# Fitting a minibinder to a MafI family immunity protein

How does a binder grip a surface where acids crowd around oily side chains? This site on a bacterial MafI family immunity protein mixes glutamates and aspartates with aromatic and aliphatic groups. Covering the nonpolar parts can help, but pulling water away from a charge is costly unless something replaces it.

Target sequence: MLKNSNIRLVKVIIDLAIFLEFTSEELLNPDSAIETMEQMAAELQLLNDDEKQEVIKLFQDLSDNYTGEAYDYVKGLPEFLGLI

Starting binder, 85 residues: MTPADRYLAKARKHARIARRAIRELGRPSGFAINQTKFYALSAFRELGDEEGVERARELKDLVDEAGDDLERIDALLEEIAELVA

Modelled complex:
């Protein structure tokens, strides 16, 4: 069982990723948003295999807190981030 | 706008970004490539279009097999962009 702090931190990551993905191109340069996501992915890919599986499970468990397009995006985040 | 329409739009957006990274910057954007593949599949699954799902999956597998061959990846992204147009 992961500690509550890990759950809170993954939720912060998810909400920031949602901001980067769903903010209009008029407000946020899409190339900059993608570059930021690539930097996040690179950092997460430094996790060892057990740590990656724990984070993947948190993305999947927390996805239930989202609906519509956000739900689909969060469900896809482990793949987008190169963890799967 | 239907969920499928939104997924098609996102697939097109990310394909455009991924192709621009290759053509203008000479480097792949793994995140944009992965989202292109994901949203293309999601769109056809939402539509119930089994032939579209099969084609999108085939193109995804070809992109995965292309490795670092940027010219081939760009050509495959063009095929995905046409599929989701």
């Amino acid at each position: 069982m992961l500690k509550n702090s890990n759950i809170r931190l993954v939720k912060v990551i998810i909400d920031l990723a949602i901001f980067l993905e769903f903010t209009s191109e008029e407000l946020l340069n899409p190339d900059s948003a993608i570059e930021t996501m690539e930097q996040m992915a690179a950092e997460l890919q430094l996790l060892n295999d057990d740590e990656k599986q724990e984070v993947i499970k948190l993305f999947q468990d927390l996805s239930d807190n989202y609906t519509g397009e956000a739900y689909d995006y969060v469900k896809g985040l482990p793949e987008f981030l190169g963890l799967i | 706008m239907t969920p499928a329409d939104r997924y098609l739009a996102k697939a097109r957006k990310h394909a455009r970004i991924a192709r621009r990274a290759i053509r203008e910057l000479g480097r792949p954007s793994g995140f944009a490539i992965n989202q292109t593949k994901f949203y293309a599949l999601s769109a056809f699954r939402e539509l119930g279009d089994e032939e579209g799902v099969e084609r999108a999956r085939e193109l995804k597998d070809l992109v995965d097999e292309a490795g670092d061959d940027l010219e081939r990846i760009d050509a495959l992204l063009e095929e995905i962009a046409e599929l989701v147009a």

The binder meets the site with its first two helices and the loop between them. Each step makes one swap in the binder and compares it with the parent sequence, the best design up to that point. All structures and binding changes here are computed predictions, not experimental observations.

## What does Ile17→Ser do?

The modelled interaction stays about the same. In the binder's first helix, Ile17 rests against target Ile34, whereas the small, polar serine only grazes target Asp31 and Ile34. That nonpolar contact appears dispensable here. The parent sequence stands.

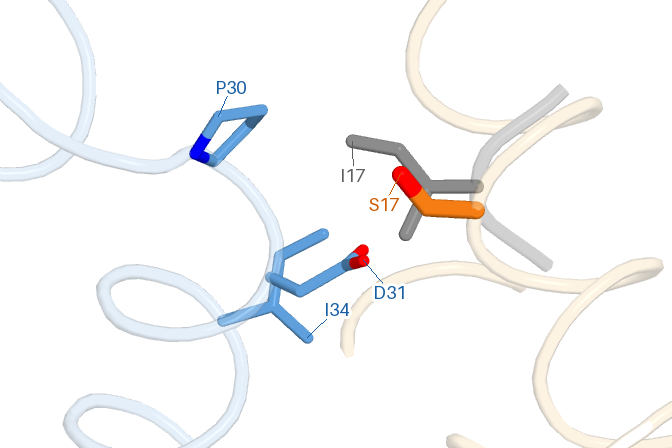
Ile17→Ser near target Pro30, Asp31 and Ile34, with the old side chain gray, the new one orange and target residues blue. Only one of the repeated predictions is pictured each time, with dashes for its possible hydrogen bonds; the text goes by what most predictions agree on, which may be fewer bonds.

## What happens with Phe31→Tyr?

The modelled interaction gets much stronger. Near the start of the binder's second helix, Phe31 lies against target Ile34, Met37, Glu38 and Phe80. Tyrosine keeps most of this packing, adds hydrogen bonds to target Glu21 and Tyr73, and bonds to target Glu38 through its backbone. Binder Asn34 also gains a hydrogen bond to the backbone of target Phe80.

The likely advantage is that the ring covers nonpolar surface while its hydroxyl satisfies nearby polar groups. Tyr31 joins the parent sequence.

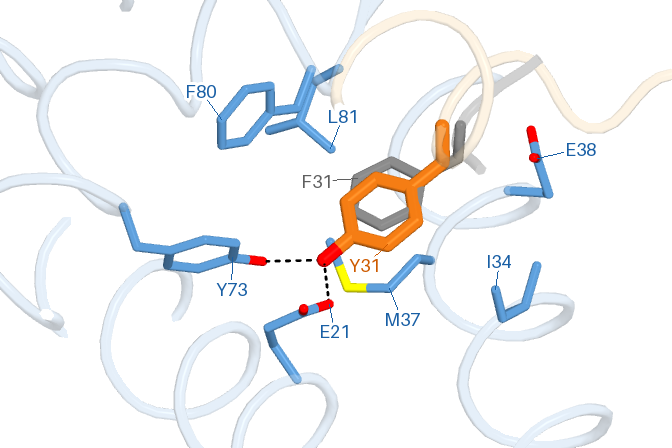
Phe31→Tyr among target Glu21, Ile34, Met37, Glu38, Tyr73 and Phe80.

## How does Phe38→His fare?

There is little change in the modelled interaction. Binder Phe38, farther along the second helix, touches target Gly76 and Phe80. The smaller, more polar histidine ring keeps only the Phe80 contact, which may be enough. Phenylalanine stays.

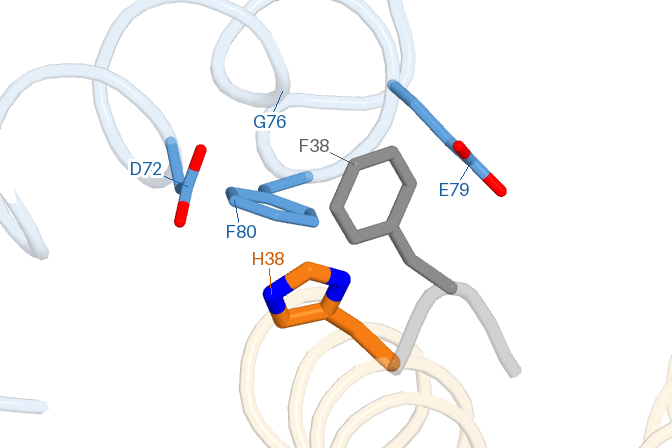
Phe38→His beside target Asp72, Gly76, Glu79 and Phe80.

## What follows from Tyr31→Leu?

A much weaker modelled interaction follows. Of the binder tyrosine's many contacts, leucine retains just the packing on target Met37. With neither a flat ring nor a hydroxyl, it loses the hydrogen bonds to target Glu21 and Tyr73 and the contacts with Ile34 and Phe80. Being hydrophobic seems insufficient here, and Tyr31 remains.

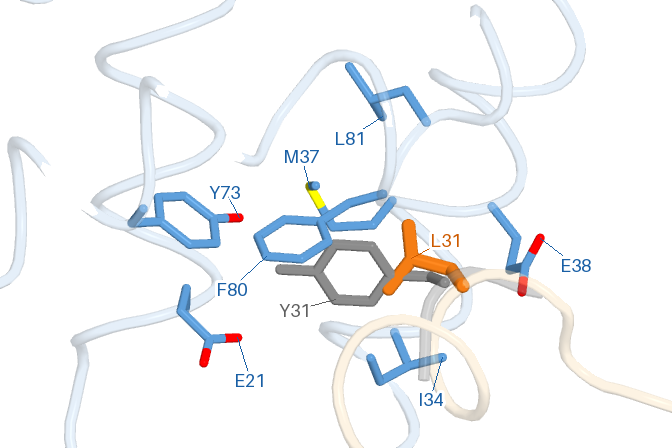
Tyr31→Leu among target Glu21, Ile34, Met37, Tyr73 and Phe80.

## What is the effect of Ser29→Glu?

It weakens the modelled interaction. Ser29, in the binder's loop, hydrogen-bonds to target Glu38. Glutamate touches the same residue but replaces that bond with two negative charges close together, and their repulsion probably explains the loss. The swap is dropped.

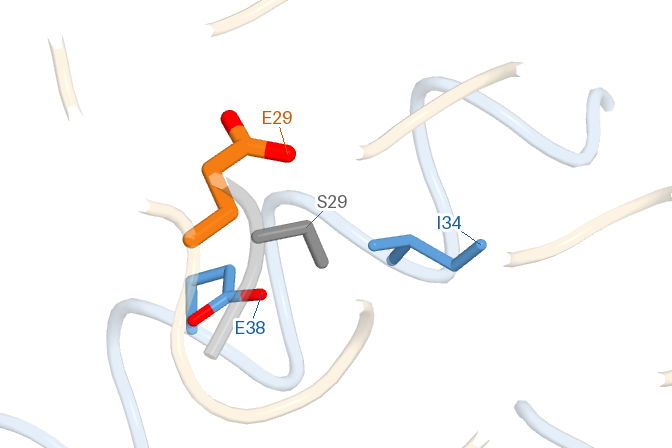
Ser29→Glu next to target Ile34 and Glu38.

## How does the interface respond to Lys13→Glu?

The modelled interaction gets weaker. Lys13, on the binder's first helix, only brushes target Glu21, but its replacement brings a negative charge near target Glu25. Binder Tyr7 and Gln35 also lose their hydrogen bonds to the target. Even a lightly engaged position seems sensitive to charge beside these acids, and lysine is kept.

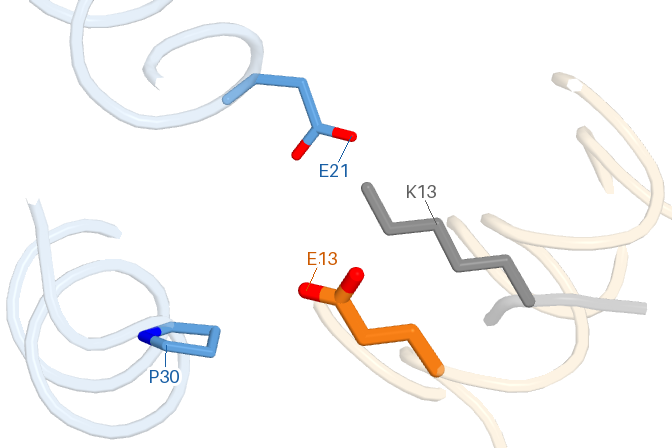
Lys13→Glu near target Glu21 and Pro30.

## What comes of Gln35→Arg?

The modelled interaction weakens sharply. In the binder's second helix, Gln35 hydrogen-bonds to target Glu21 and lies against target Phe80. Arginine forms a salt bridge with Glu21 and touches both Tyr73 and Phe80, while binder Tyr39 loses contact with Phe80.

The new contacts look attractive and do not explain the outcome. Possibly a bulky charged group gives up too much hydration beside the aromatic rings. The parent sequence is unchanged.

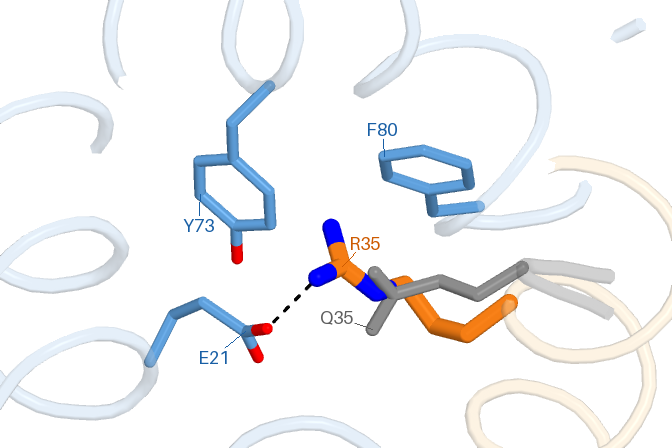
Gln35→Arg facing target Glu21, Tyr73 and Phe80.

## Where does Phe38→Gln lead?

It leaves the modelled interaction about level. Like histidine, glutamine at this binder position loses target Gly76 but still lies against target Phe80. An aromatic ring therefore appears optional, though with no gain the swap is set aside.

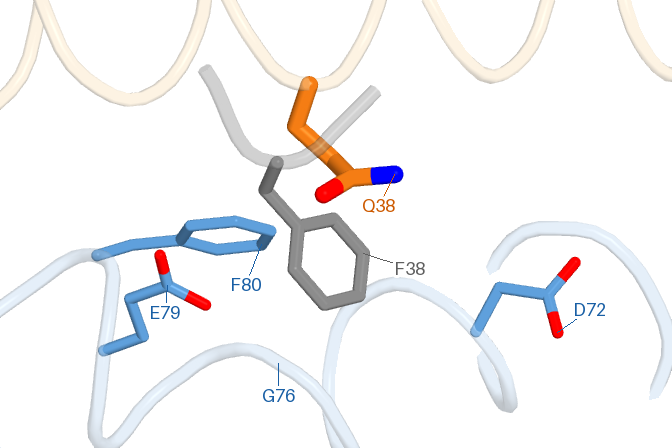
Phe38→Gln beside target Asp72, Gly76, Glu79 and Phe80.

## What does Tyr31→Met change?

The modelled interaction becomes weaker. The flexible methionine touches target Met37, Glu38, Phe80 and Leu81, and the backbone bond to Glu38 survives. Gone are the contact with target Ile34 and the hydrogen bonds to Glu21 and Tyr73. Its broader packing may explain why it costs less than leucine, but the binder keeps tyrosine.

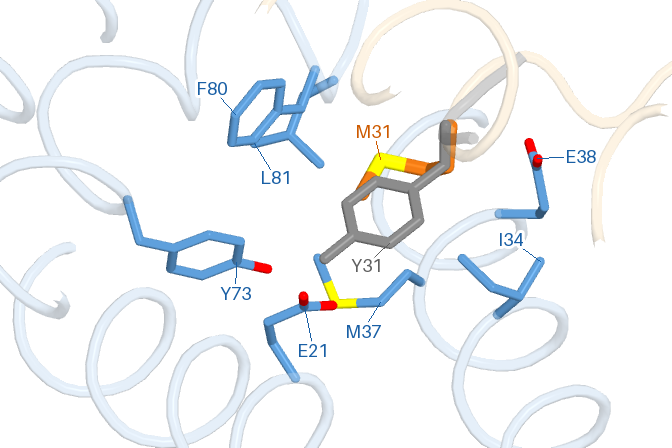
Tyr31→Met among target Glu21, Met37, Glu38, Tyr73, Phe80 and Leu81.

## How does Phe38→Leu turn out?

This step gives a weaker modelled interaction. The binder's leucine keeps target Phe80 and trades target Gly76 for Glu79. Losing Gly76 is unlikely to be the whole cause, since histidine and glutamine lose it too. Perhaps their flat groups suit the spot better than a branched one, but the contacts do not settle this. Phe38 stays.

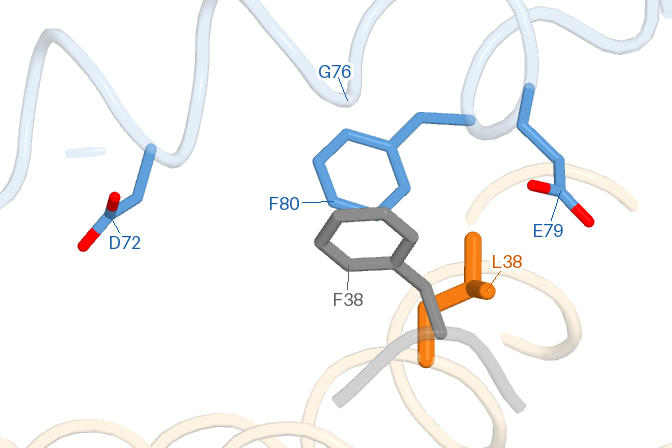
Phe38→Leu beside target Gly76, Glu79 and Phe80.

## What happens with Tyr39→Leu?

The modelled interaction hardly moves. Tyr39, on the binder's second helix, touches target Phe80, while leucine finds no lasting partner. Binder His14 and Ile17 gain contacts with target Ile34 and Pro30, respectively, which may offset the loss. The parent sequence keeps Tyr39.

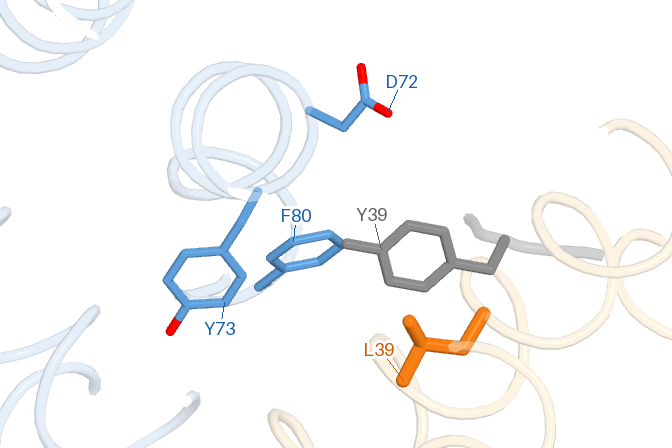
Tyr39→Leu near target Asp72, Tyr73 and Phe80.

## What does Gln35→Leu do?

It makes the modelled interaction much stronger. Leucine gives up glutamine's hydrogen bond to target Glu21 and settles against target Tyr73 as well as Phe80. Among several shifts elsewhere, binder Lys10 gains contacts with target Phe22 and the backbone of Glu21.

Arginine reaches the same two rings with the opposite outcome, suggesting that this spot favors a compact, uncharged hydrocarbon. Leu35 is carried forward alongside Tyr31.

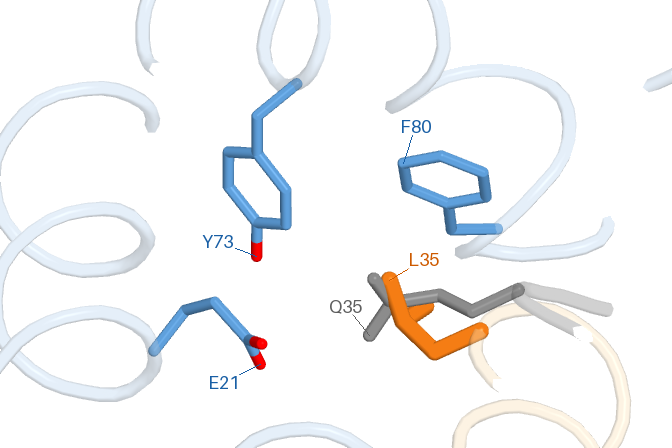
Gln35→Leu facing target Glu21, Tyr73 and Phe80.

## How does Phe38→His fare alongside Leu35?

Again the modelled interaction is essentially unchanged. Binder Phe38 now touches target Asp72 and Phe80, and histidine retains Phe80 alone. The tolerance seen earlier holds in the new parent sequence, which keeps phenylalanine.

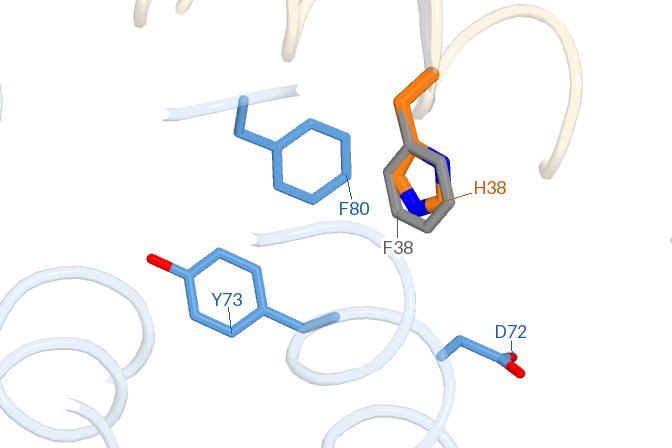
Phe38→His near target Asp72, Tyr73 and Phe80.

## What is the effect of Ser29→Tyr?

The modelled interaction gets stronger. The binder's loop loses serine's hydrogen bond to target Glu38, but tyrosine lies against both target Glu35 and Glu38. Binder Ala32 gains a backbone hydrogen bond to Glu38, and binder Tyr31 adds packing on target Tyr73.

A neutral ring can plausibly cover the glutamates' carbon stems without the repulsion an acid brings. Tyr29 enters the parent sequence.

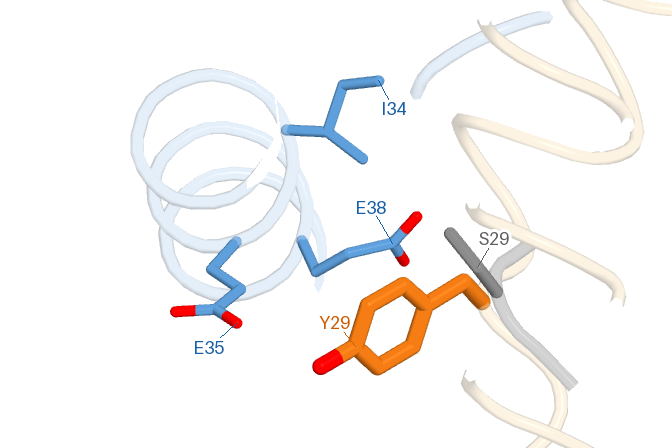
Ser29→Tyr next to target Ile34, Glu35 and Glu38.

## What comes of Ala32→Leu?

The modelled interaction becomes far weaker. Ala32, early in the binder's second helix, bonds to target Glu38 through its backbone. Leucine loses that bond and touches target Ile34 instead. In the first helix, binder His14 loses target Ile34, and binder Ile17 loses target Pro30 and Asp31. The extra bulk probably disturbs how both helices sit, so alanine stays.

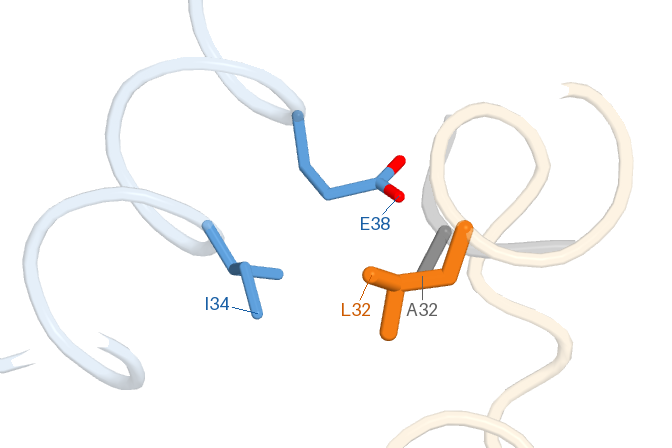
Ala32→Leu beside target Ile34 and Glu38.

## What does Arg16→Lys change?

The modelled interaction holds roughly steady. In this parent sequence, Arg16 on the binder's first helix only skims target Glu25, and lysine makes no persistent contact. The swap preserves the positive charge and seems to give up little. It is not adopted.

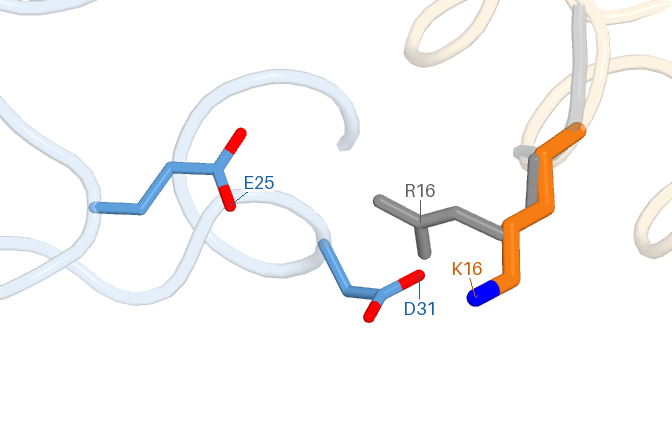
Arg16→Lys near target Glu25 and Asp31.

## Where does Tyr31→Arg lead?

It leads to a far weaker modelled interaction. The binder's arginine forms a salt bridge with target Glu21 and keeps Ile34, Met37 and the backbone bond to Glu38, but loses target Tyr73 and Phe80 entirely. Pairing charges apparently cannot replace the tyrosine's fit against those rings. Tyr31 is retained.

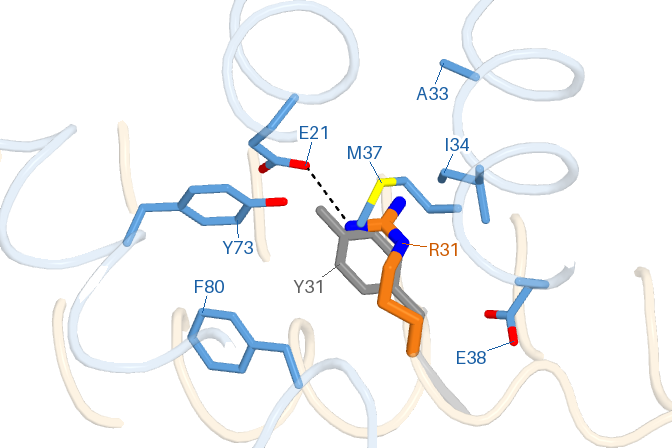
Tyr31→Arg among target Glu21, Ile34, Met37, Glu38, Tyr73 and Phe80.

## How does Tyr31→Asn turn out?

The modelled interaction weakens. The binder's asparagine still touches target Met37 and Phe80, keeps the backbone bond to Glu38 and adds a hydrogen bond to the backbone of Phe80. The shorter side chain loses target Glu21, Ile34 and Tyr73, and the swap is dropped.

Asparagine and methionine both keep Phe80 and cost less than leucine and arginine, which lose it. That pattern suggests this contact matters.

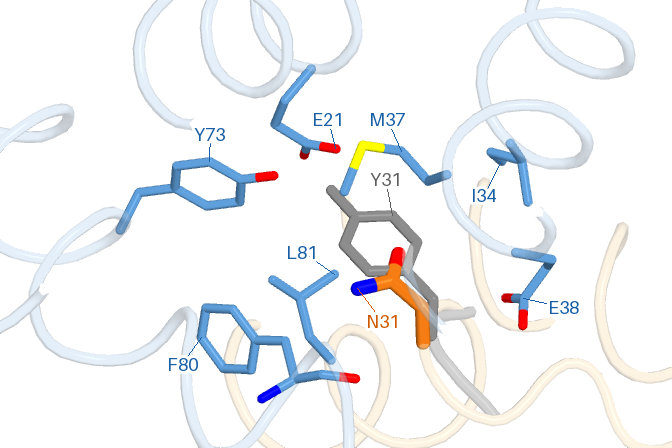
Tyr31→Asn among target Glu21, Ile34, Met37, Glu38, Tyr73 and Phe80.

## What follows from Gly30→Glu?

No appreciable change appears in the modelled interaction. At the start of the binder's second helix, glutamate preserves glycine's backbone bond to target Glu38 and adds a hydrogen bond to target Gln45. Reaching a neutral partner may be why this acid is tolerated. Glycine stays.

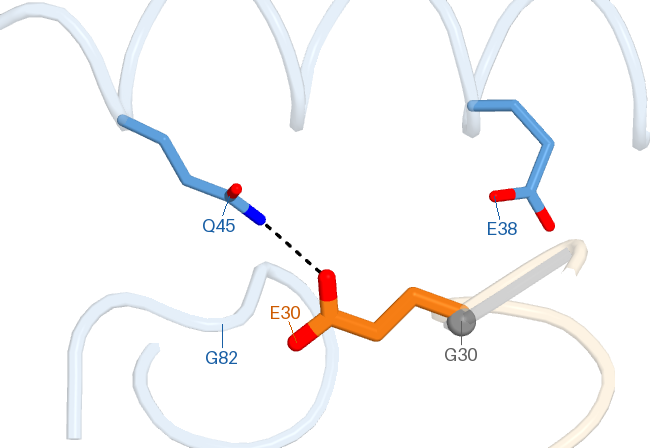
Gly30→Glu near target Glu38, Gln45 and Gly82.

## Which design comes out best?

The best design carries Phe31→Tyr, Gln35→Leu and Ser29→Tyr. Its modelled interaction is much stronger than the starting binder's, and its interface is predicted with confidence.

Final binder: MTPADRYLAKARKHARIARRAIRELGRPYGYAINLTKFYALSAFRELGDEEGVERARELKDLVDEAGDDLERIDALLEEIAELVA

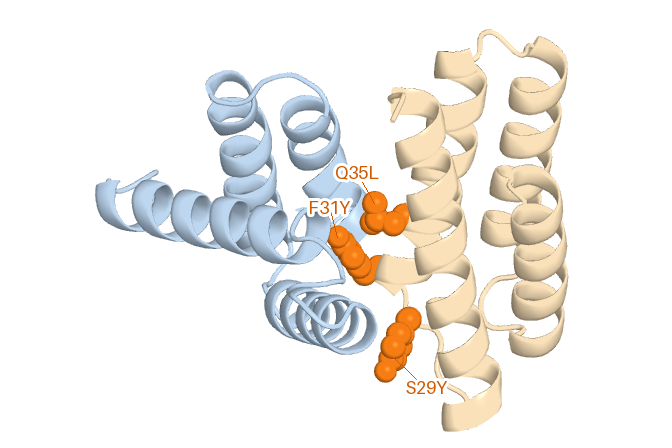
The final complex, with the target pale blue, the binder pale orange and the side chains that differ from the start as orange spheres.

## What does this target want from a binder?

The predictions favor a core built on binder positions 31 and 35. Tyrosine suits 31, packing against target Ile34, Met37, Tyr73 and Phe80 while hydrogen-bonding to Glu21 and Tyr73. Leucine suits 35, against target Tyr73 and Phe80.

Beside this core, the predictions favor a neutral aromatic at binder position 29 and a small residue at 32, with the backbone of residues 30 to 32 bonding to target Glu38. Binder Arg6, Lys10 and Arg20 form salt bridges with target Glu69, Glu21 and Asp31, respectively, though no swap tests their worth. Binder positions 16, 17, 30 and 39 tolerate the replacements tried, and 38 accepts histidine or glutamine.

The predictions disfavor acids at binder positions 13 and 29, leucine at 32 or 38, and every replacement tried for Tyr31. Despite the target's many acids, arginine at 31 or 35 is predicted to weaken binding greatly, even with a salt bridge in place.